# Side-chain changes in a minibinder against a Salegentibacter protein

The starting design was a 65-residue minibinder that laid two helices against a heavy-metal-associated domain-containing protein from Salegentibacter.

Target sequence: MKANIIVKNLKNNGAAQMILKKVSVIPGLSEINIDTERSKISFNYQSDDAVFSLLNTLKNLGHPYIATRRSMAARLNNELLT

Starting design: QNSFSSEERLDLIVRAFEAAQRLLRRLARRLGGGSESSFSRRARRRIYRSFFRIDKRLFRRLRAA

Folding the sequences together gives this model.
Amino acid sequence: MKANIIVKNLKNNGAAQMILKKVSVIPGLSEINIDTERSKISFNYQSDDAVFSLLNTLKNLGHPYIATRRSMAARLNNELLT
Amino acid sequence: QNSFSSEERLDLIVRAFEAAQRLLRRLARRLGGGSESSFSRRARRRIYRSFFRIDKRLFRRLRAA
């Protein structure tokens, strides 16, 4: 499955290289691409556990997931239905 | 009734992760460790999976209505 996420403080190539180094060892992640200008990480995952490991690794590095505009729209739509 | 889209699945995984982090922080405080990093990878994985199962069940119920 393909996914992308926005993370905090992804400002430079040094941060991108550290993230790539730490997440590349996670089993079940592949095709990891980091776009520093958009603060975006794109990846393929084969298991949900790989995504949980990714999120935990990013948090520990100081680059946690933050909500995207698409994710905010989904949350608002869900709230309006209830 | 149907499987989740890639966007829906990611959203549910993130929700489960956030809920699990809140629980792990509370547990770490009770144990006097002060850090959720004191839990093993296996223990964290079990908690992540439990919250994700709950999220999937709730979202399916909302879609079925």

On the binder's first helix, Ile13, Ala16 and Phe17 surrounded target Phe52, which binder Tyr48 and Phe52 met from the second helix. Salt bridges linked binder Arg9 to target Asp48 and binder Arg49 to target Asp49. All structures and binding changes described here are computational predictions, not observations. Each round altered the running best, initially this design.

## Round 1: Val14Leu and Glu18Asp

Val14Leu with Glu18Asp was predicted to benefit binding, and both were carried forward. Valine had reached only target Tyr65, whereas the longer leucine also met target Leu55. Glutamate had grazed Tyr65; the shorter aspartate lay against it and formed a hydrogen bond. Binder Phe17 joined them, suggesting a snugger fit around this ring, although neither change was tested alone.

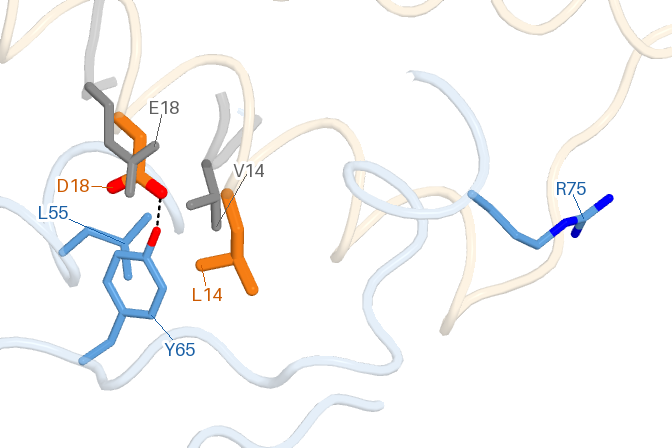
Val14Leu and Glu18Asp near target Leu55 and Tyr65, with old side chains gray, new ones orange and target residues blue. These views use one predicted model apiece and draw its polar contacts as dashes; the discussion ignores those that don't recur across predictions.

## Round 2: Arg15Leu and Arg41His

Where Arg15Leu and Arg41His were made, computed affinity climbed, and this variant became the running best. Arg15 had touched target Leu76 and hydrogen-bonded to Asn77. Leucine gave up that bond but nestled against Ala73, Leu76 and Asn77, a largely nonpolar patch that plausibly suited it. Neither residue at binder position 41 made lasting contact.

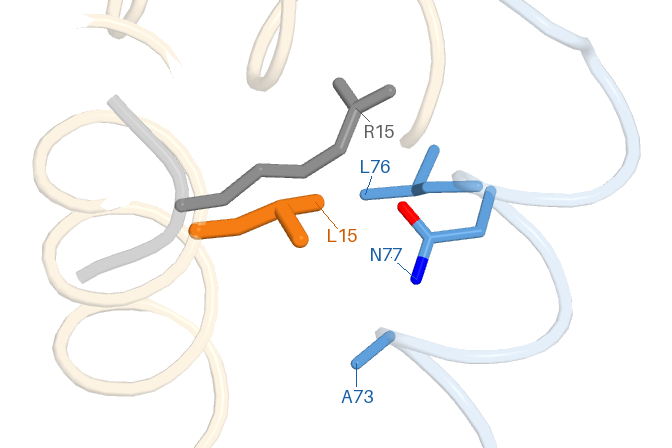
Arg15Leu beside target Ala73, Leu76 and Asn77.

## Round 3: Leu14Phe and Ser37Gly

Carrying Leu14Phe and Ser37Gly, the binder formed a far weaker predicted interaction, and the pair was discarded. Phenylalanine kept target Leu55 and Tyr65 and added Ile5, but binder Asp18 no longer lay against Tyr65, perhaps through crowding. Glycine gave up serine's faint contact with target Lys59 and Asn60 and may have loosened the binder's loop.

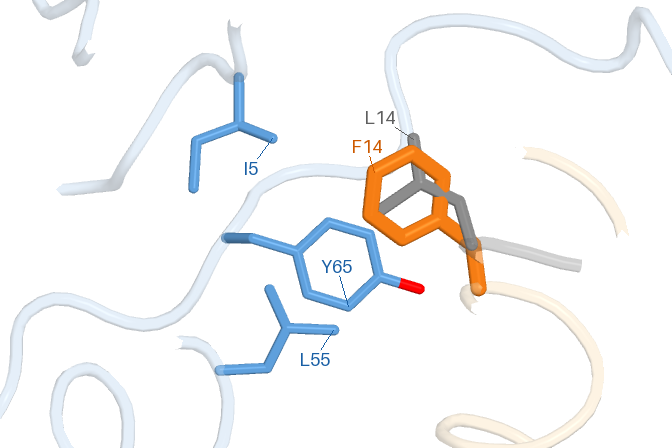
Leu14Phe among target Ile5, Leu55 and Tyr65.

## Round 4: Leu12Ile and Arg49Tyr

Put simply, Leu12Ile and Arg49Tyr made the modelled binder stick far less tightly, and were dropped. Position 12 lost only a marginal contact with target Leu76. Tyrosine touched target Asp49 and Phe52 and hydrogen-bonded to the Asp49 backbone, but could not reproduce arginine's salt bridge. Binder Arg45 paired with Asp49 instead, apparently without compensating.

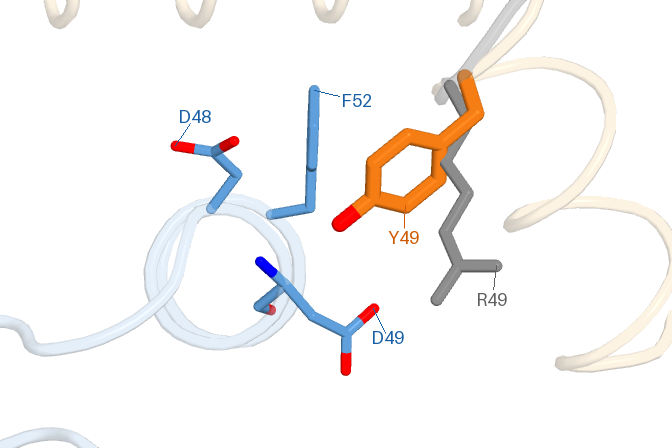
Arg49Tyr beside target Asp49 and Phe52.

## Round 5: Leu15Glu and Arg44Lys

It seemed from the prediction that Leu15Glu and Arg44Lys left affinity lower, so neither was kept. Glutamate only brushed target Ala74 and Asn77, leaving Ala73 and Leu76, where a charge was probably unwelcome. Lysine preserved arginine's hydrogen bond to target Asn56 but not its packing there.

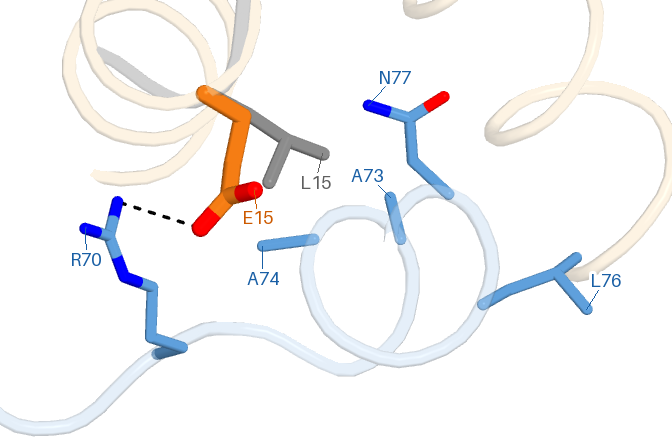
Leu15Glu near target Ala73, Ala74, Leu76 and Asn77.

## Round 6: Ser6Thr and Glu8Lys

The Ser6Thr and Glu8Lys variant lost predicted strength against the running best and was set aside. Threonine rested on target Met1, which serine had skimmed, and lysine came just within reach of target Glu79. These small additions did not explain the decline, although binder Leu58 and Phe59 lost target Leu76 and Met72, respectively.

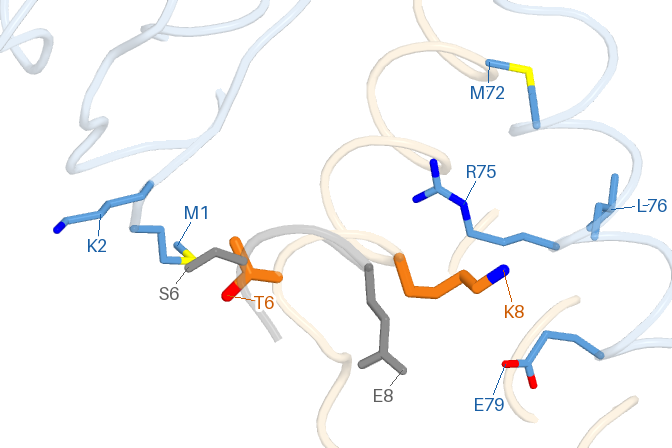
Ser6Thr and Glu8Lys near target Met1 and Glu79.

## Round 7: Ile13Asp and Phe51Trp

Ile13Asp with Phe51Trp was likely, by computation, to be highly detrimental to binding, and was rejected. The variant could not be placed reliably on the target, so its contacts were unknown. Ile13 had sat against target Asp48, Val51 and Phe52, where aspartate would presumably bury a charge beside another acid. Binder Phe51 had made no stable contact.

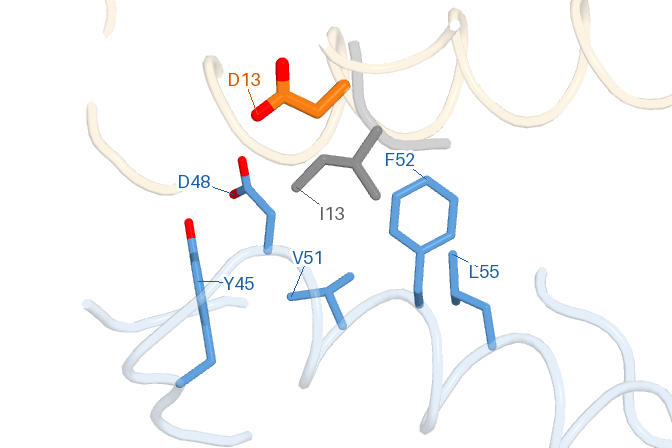
Ile13Asp at the site formed by target Asp48, Val51 and Phe52.

## Round 8: Leu15Asn and Ala19Lys

With Leu15Asn and Ala19Lys, predicted affinity was roughly preserved, and the running best stood. Of leucine's partners, asparagine retained only target Ala73, while lysine grazed target Asn77, which alanine had not reached. Leucine therefore appeared dispensable, at least alongside Lys19, and a neutral polar group may have been easier to accommodate than a charge.

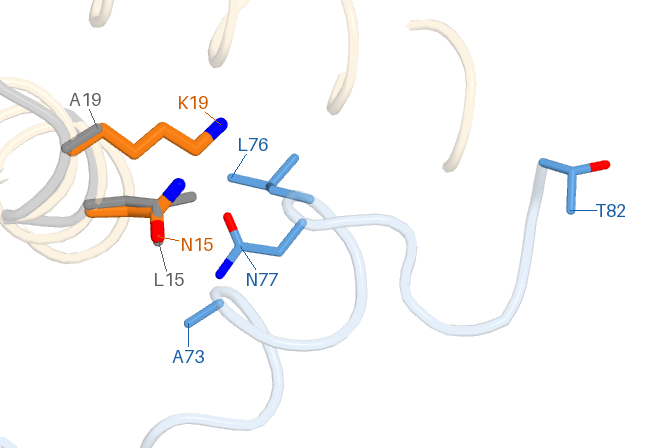
Leu15Asn and Ala19Lys near target Ala73 and Asn77.

## Round 9: Leu14Phe and Arg45Gln

Bearing Leu14Phe and Arg45Gln, the binder made a weaker computed interaction, and neither change was retained. Phenylalanine again added target Ile5. Glutamine exchanged arginine's packing against target Asp49 for hydrogen bonds to that residue's backbone and to Ser53. Both Phe14 variants had thus fared worse despite added contact, hinting at excess bulk without proving it.

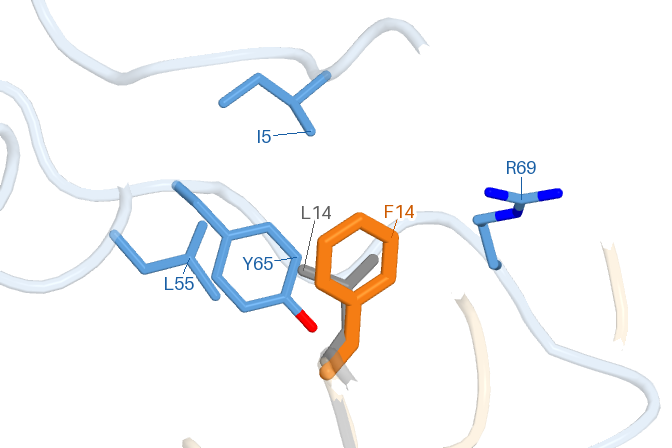
Leu14Phe with target Ile5, Leu55 and Tyr65.

## Round 10: Asp18Gln and Gln21Gly

Asp18Gln and Gln21Gly made the binder hold the target much less tightly in the model, and were abandoned. Glutamine at position 18 lost the hydrogen bond to target Tyr65, and binder Phe17 also left that ring. Glycine removed the side chain that had rested on target Lys59 and, being a poor helix former, may have destabilized the first helix.

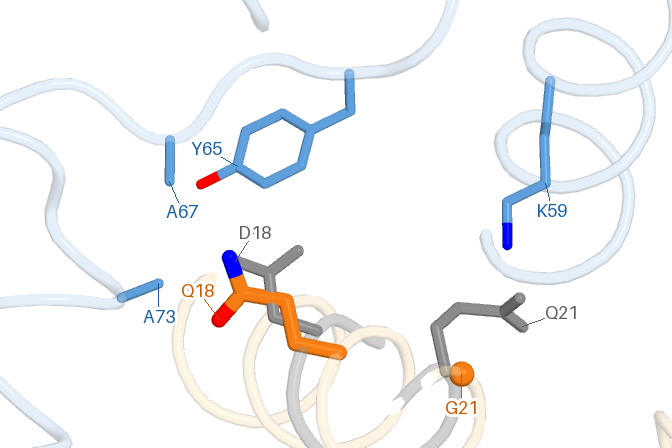
Asp18Gln and Gln21Gly near target Tyr65 and Lys59.

## Round 11: Arg9Phe and Phe52Ile

Arg9Phe and Phe52Ile appeared to leave modelled affinity far lower, and were not adopted. Phenylalanine at position 9 touched target Met1, Tyr45 and Asp48 but forfeited the salt bridge to Asp48. Isoleucine lost target Phe52, as did binder Ile13 and Ala16, suggesting that the hydrophobic cluster had come partly undone.

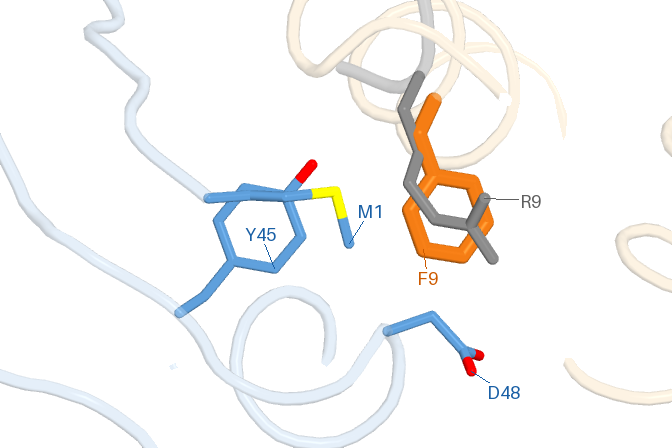
Arg9Phe beside target Met1, Tyr45 and Asp48.

## Round 12: Leu14Gln and Leu62Gln

The interaction of the Leu14Gln and Leu62Gln variant lost strength in the prediction, leaving the running best unchanged. Gln14 stayed against target Tyr65, with a backbone hydrogen bond, but released Leu55. Gln62 traded target Leu76 for a hydrogen bond to the Arg75 backbone. Polar bonds seemed a poor exchange for leucine-to-leucine packing.

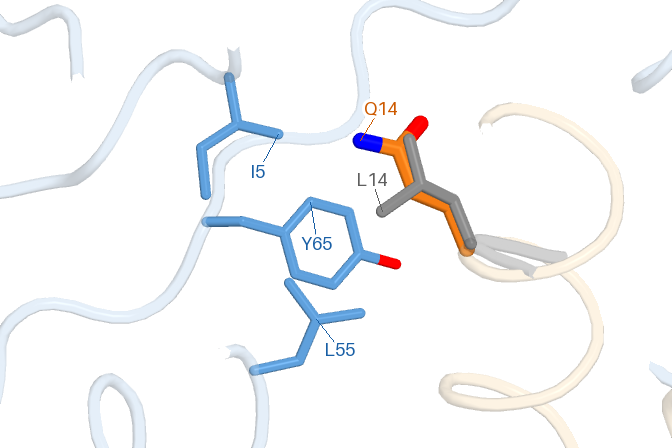
Leu14Gln near target Leu55 and Tyr65.

## Round 13: Ser6Asn and Gln21Arg

Ser6Asn with Gln21Arg was expected to be detrimental to binding and went no further. Asparagine, like serine, only skirted target Met1 and Lys2. Arginine kept glutamine's contact with target Lys59 but brought a probably repulsive positive charge, and binder Arg44 lost its hold on target Asn56.

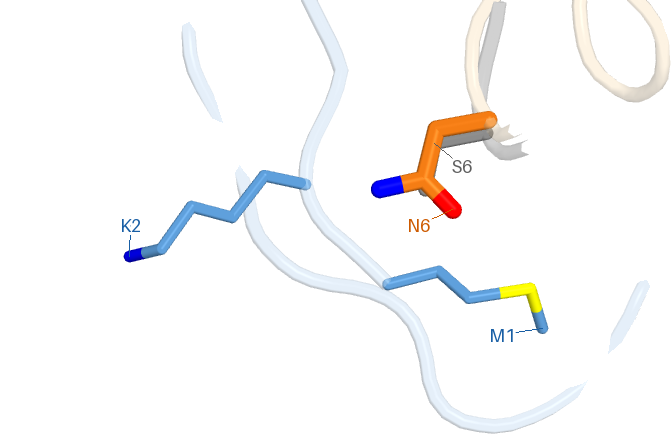
Ser6Asn near target Met1 and Lys2.

## Round 14: Asp11Ala and Phe59Val

Where Asp11Ala and Phe59Val were introduced, predicted affinity fell steeply, and both were discarded. Alanine abolished the salt bridge to target Arg70, while valine met target Leu80 in place of phenylalanine's partner, Met72. Either loss could have mattered, and a new salt bridge from binder Arg63 to target Glu79 did not offset them.

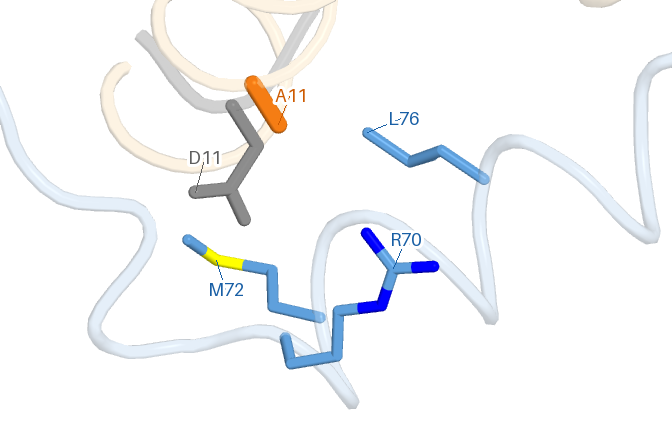
Asp11Ala near target Arg70 and Met72.

## Round 15: Ser37Pro and Phe52Arg

Carrying Ser37Pro and Phe52Arg, the binder made a much weaker modelled interaction, and the pair was rejected. Proline lost serine's light contact with the target. Arginine formed salt bridges with target Asp48 and Asp49 but left target Phe52, as did binder Ile13 and Ala16. This echoed the isoleucine variant, implying that the binder's aromatic ring helped organize the cluster.

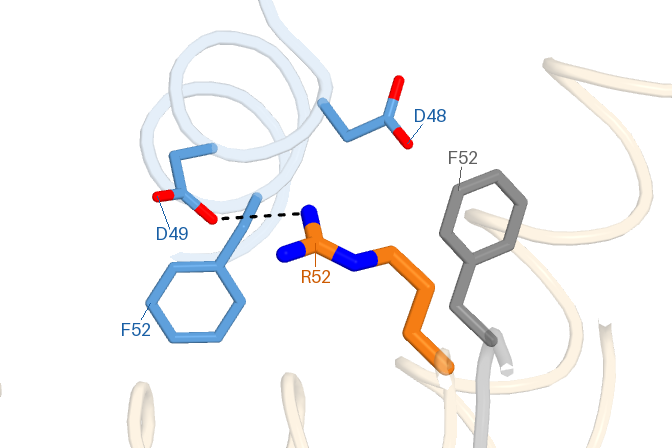
Phe52Arg among target Asp48, Asp49 and Phe52.

## Round 16: Asp18Val and Phe59Trp

In short, Asp18Val and Phe59Trp were predicted to make the binder stick far less tightly, and were not kept. Valine could not hydrogen-bond to target Tyr65, and binder Phe17 again withdrew from it. The larger tryptophan lost target Met72 and only glanced off Arg75, suggesting a poorer fit.

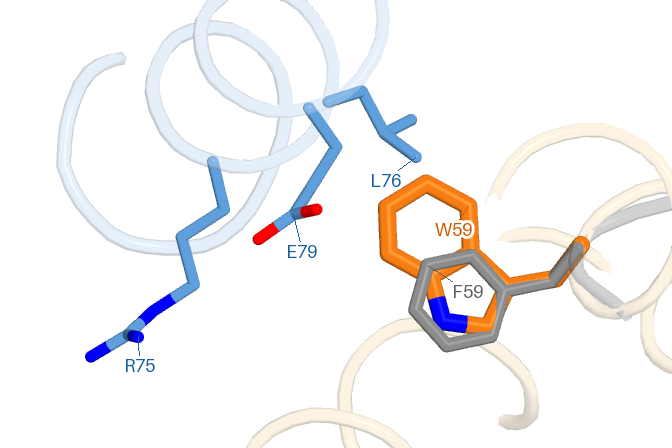
Phe59Trp near target Arg75, Leu76 and Glu79, with the old binder overlaid on the new pose.

## The final design and the target's preferences

The best design overall came from round 2. It carried Val14Leu, Arg15Leu, Glu18Asp and Arg41His, had a confidently modelled interface and was predicted to bind better than the start.

Final design: QNSFSSEERLDLILLAFDAAQRLLRRLARRLGGGSESSFSHRARRRIYRSFFRIDKRLFRRLRAA

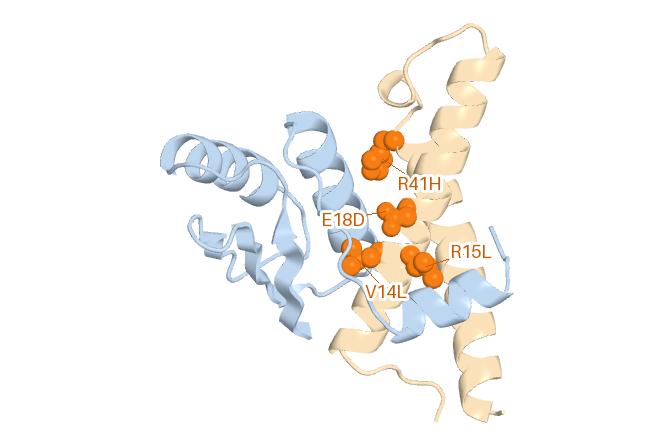
The final complex, with the target pale blue, the binder pale orange and side chains differing from the start as orange spheres.

Because changes came in pairs, each positional preference remained an inference. The predictions favored a hydrophobic center around target Phe52, built from binder Ile13, Ala16, Phe17, Tyr48 and an aromatic Phe52. Beside it, they favored a medium-sized aliphatic residue at binder position 14 and the short, hydrogen-bonding Asp18 against target Tyr65. Binder Leu15, Leu58, Phe59 and Leu62 covered the target surface from Met72 to Asn77, with some latitude at position 15. Around the edge, binder Arg9, Arg49 and Asp11 complemented target Asp48, Asp49 and Arg70, respectively, while a neutral Gln21 suited target Lys59.

The predictions disfavored charges at binder positions 13, 15 and 52, a positive charge facing target Lys59, larger rings at binder positions 14 and 59, and trading nonpolar packing or established salt bridges for new contacts.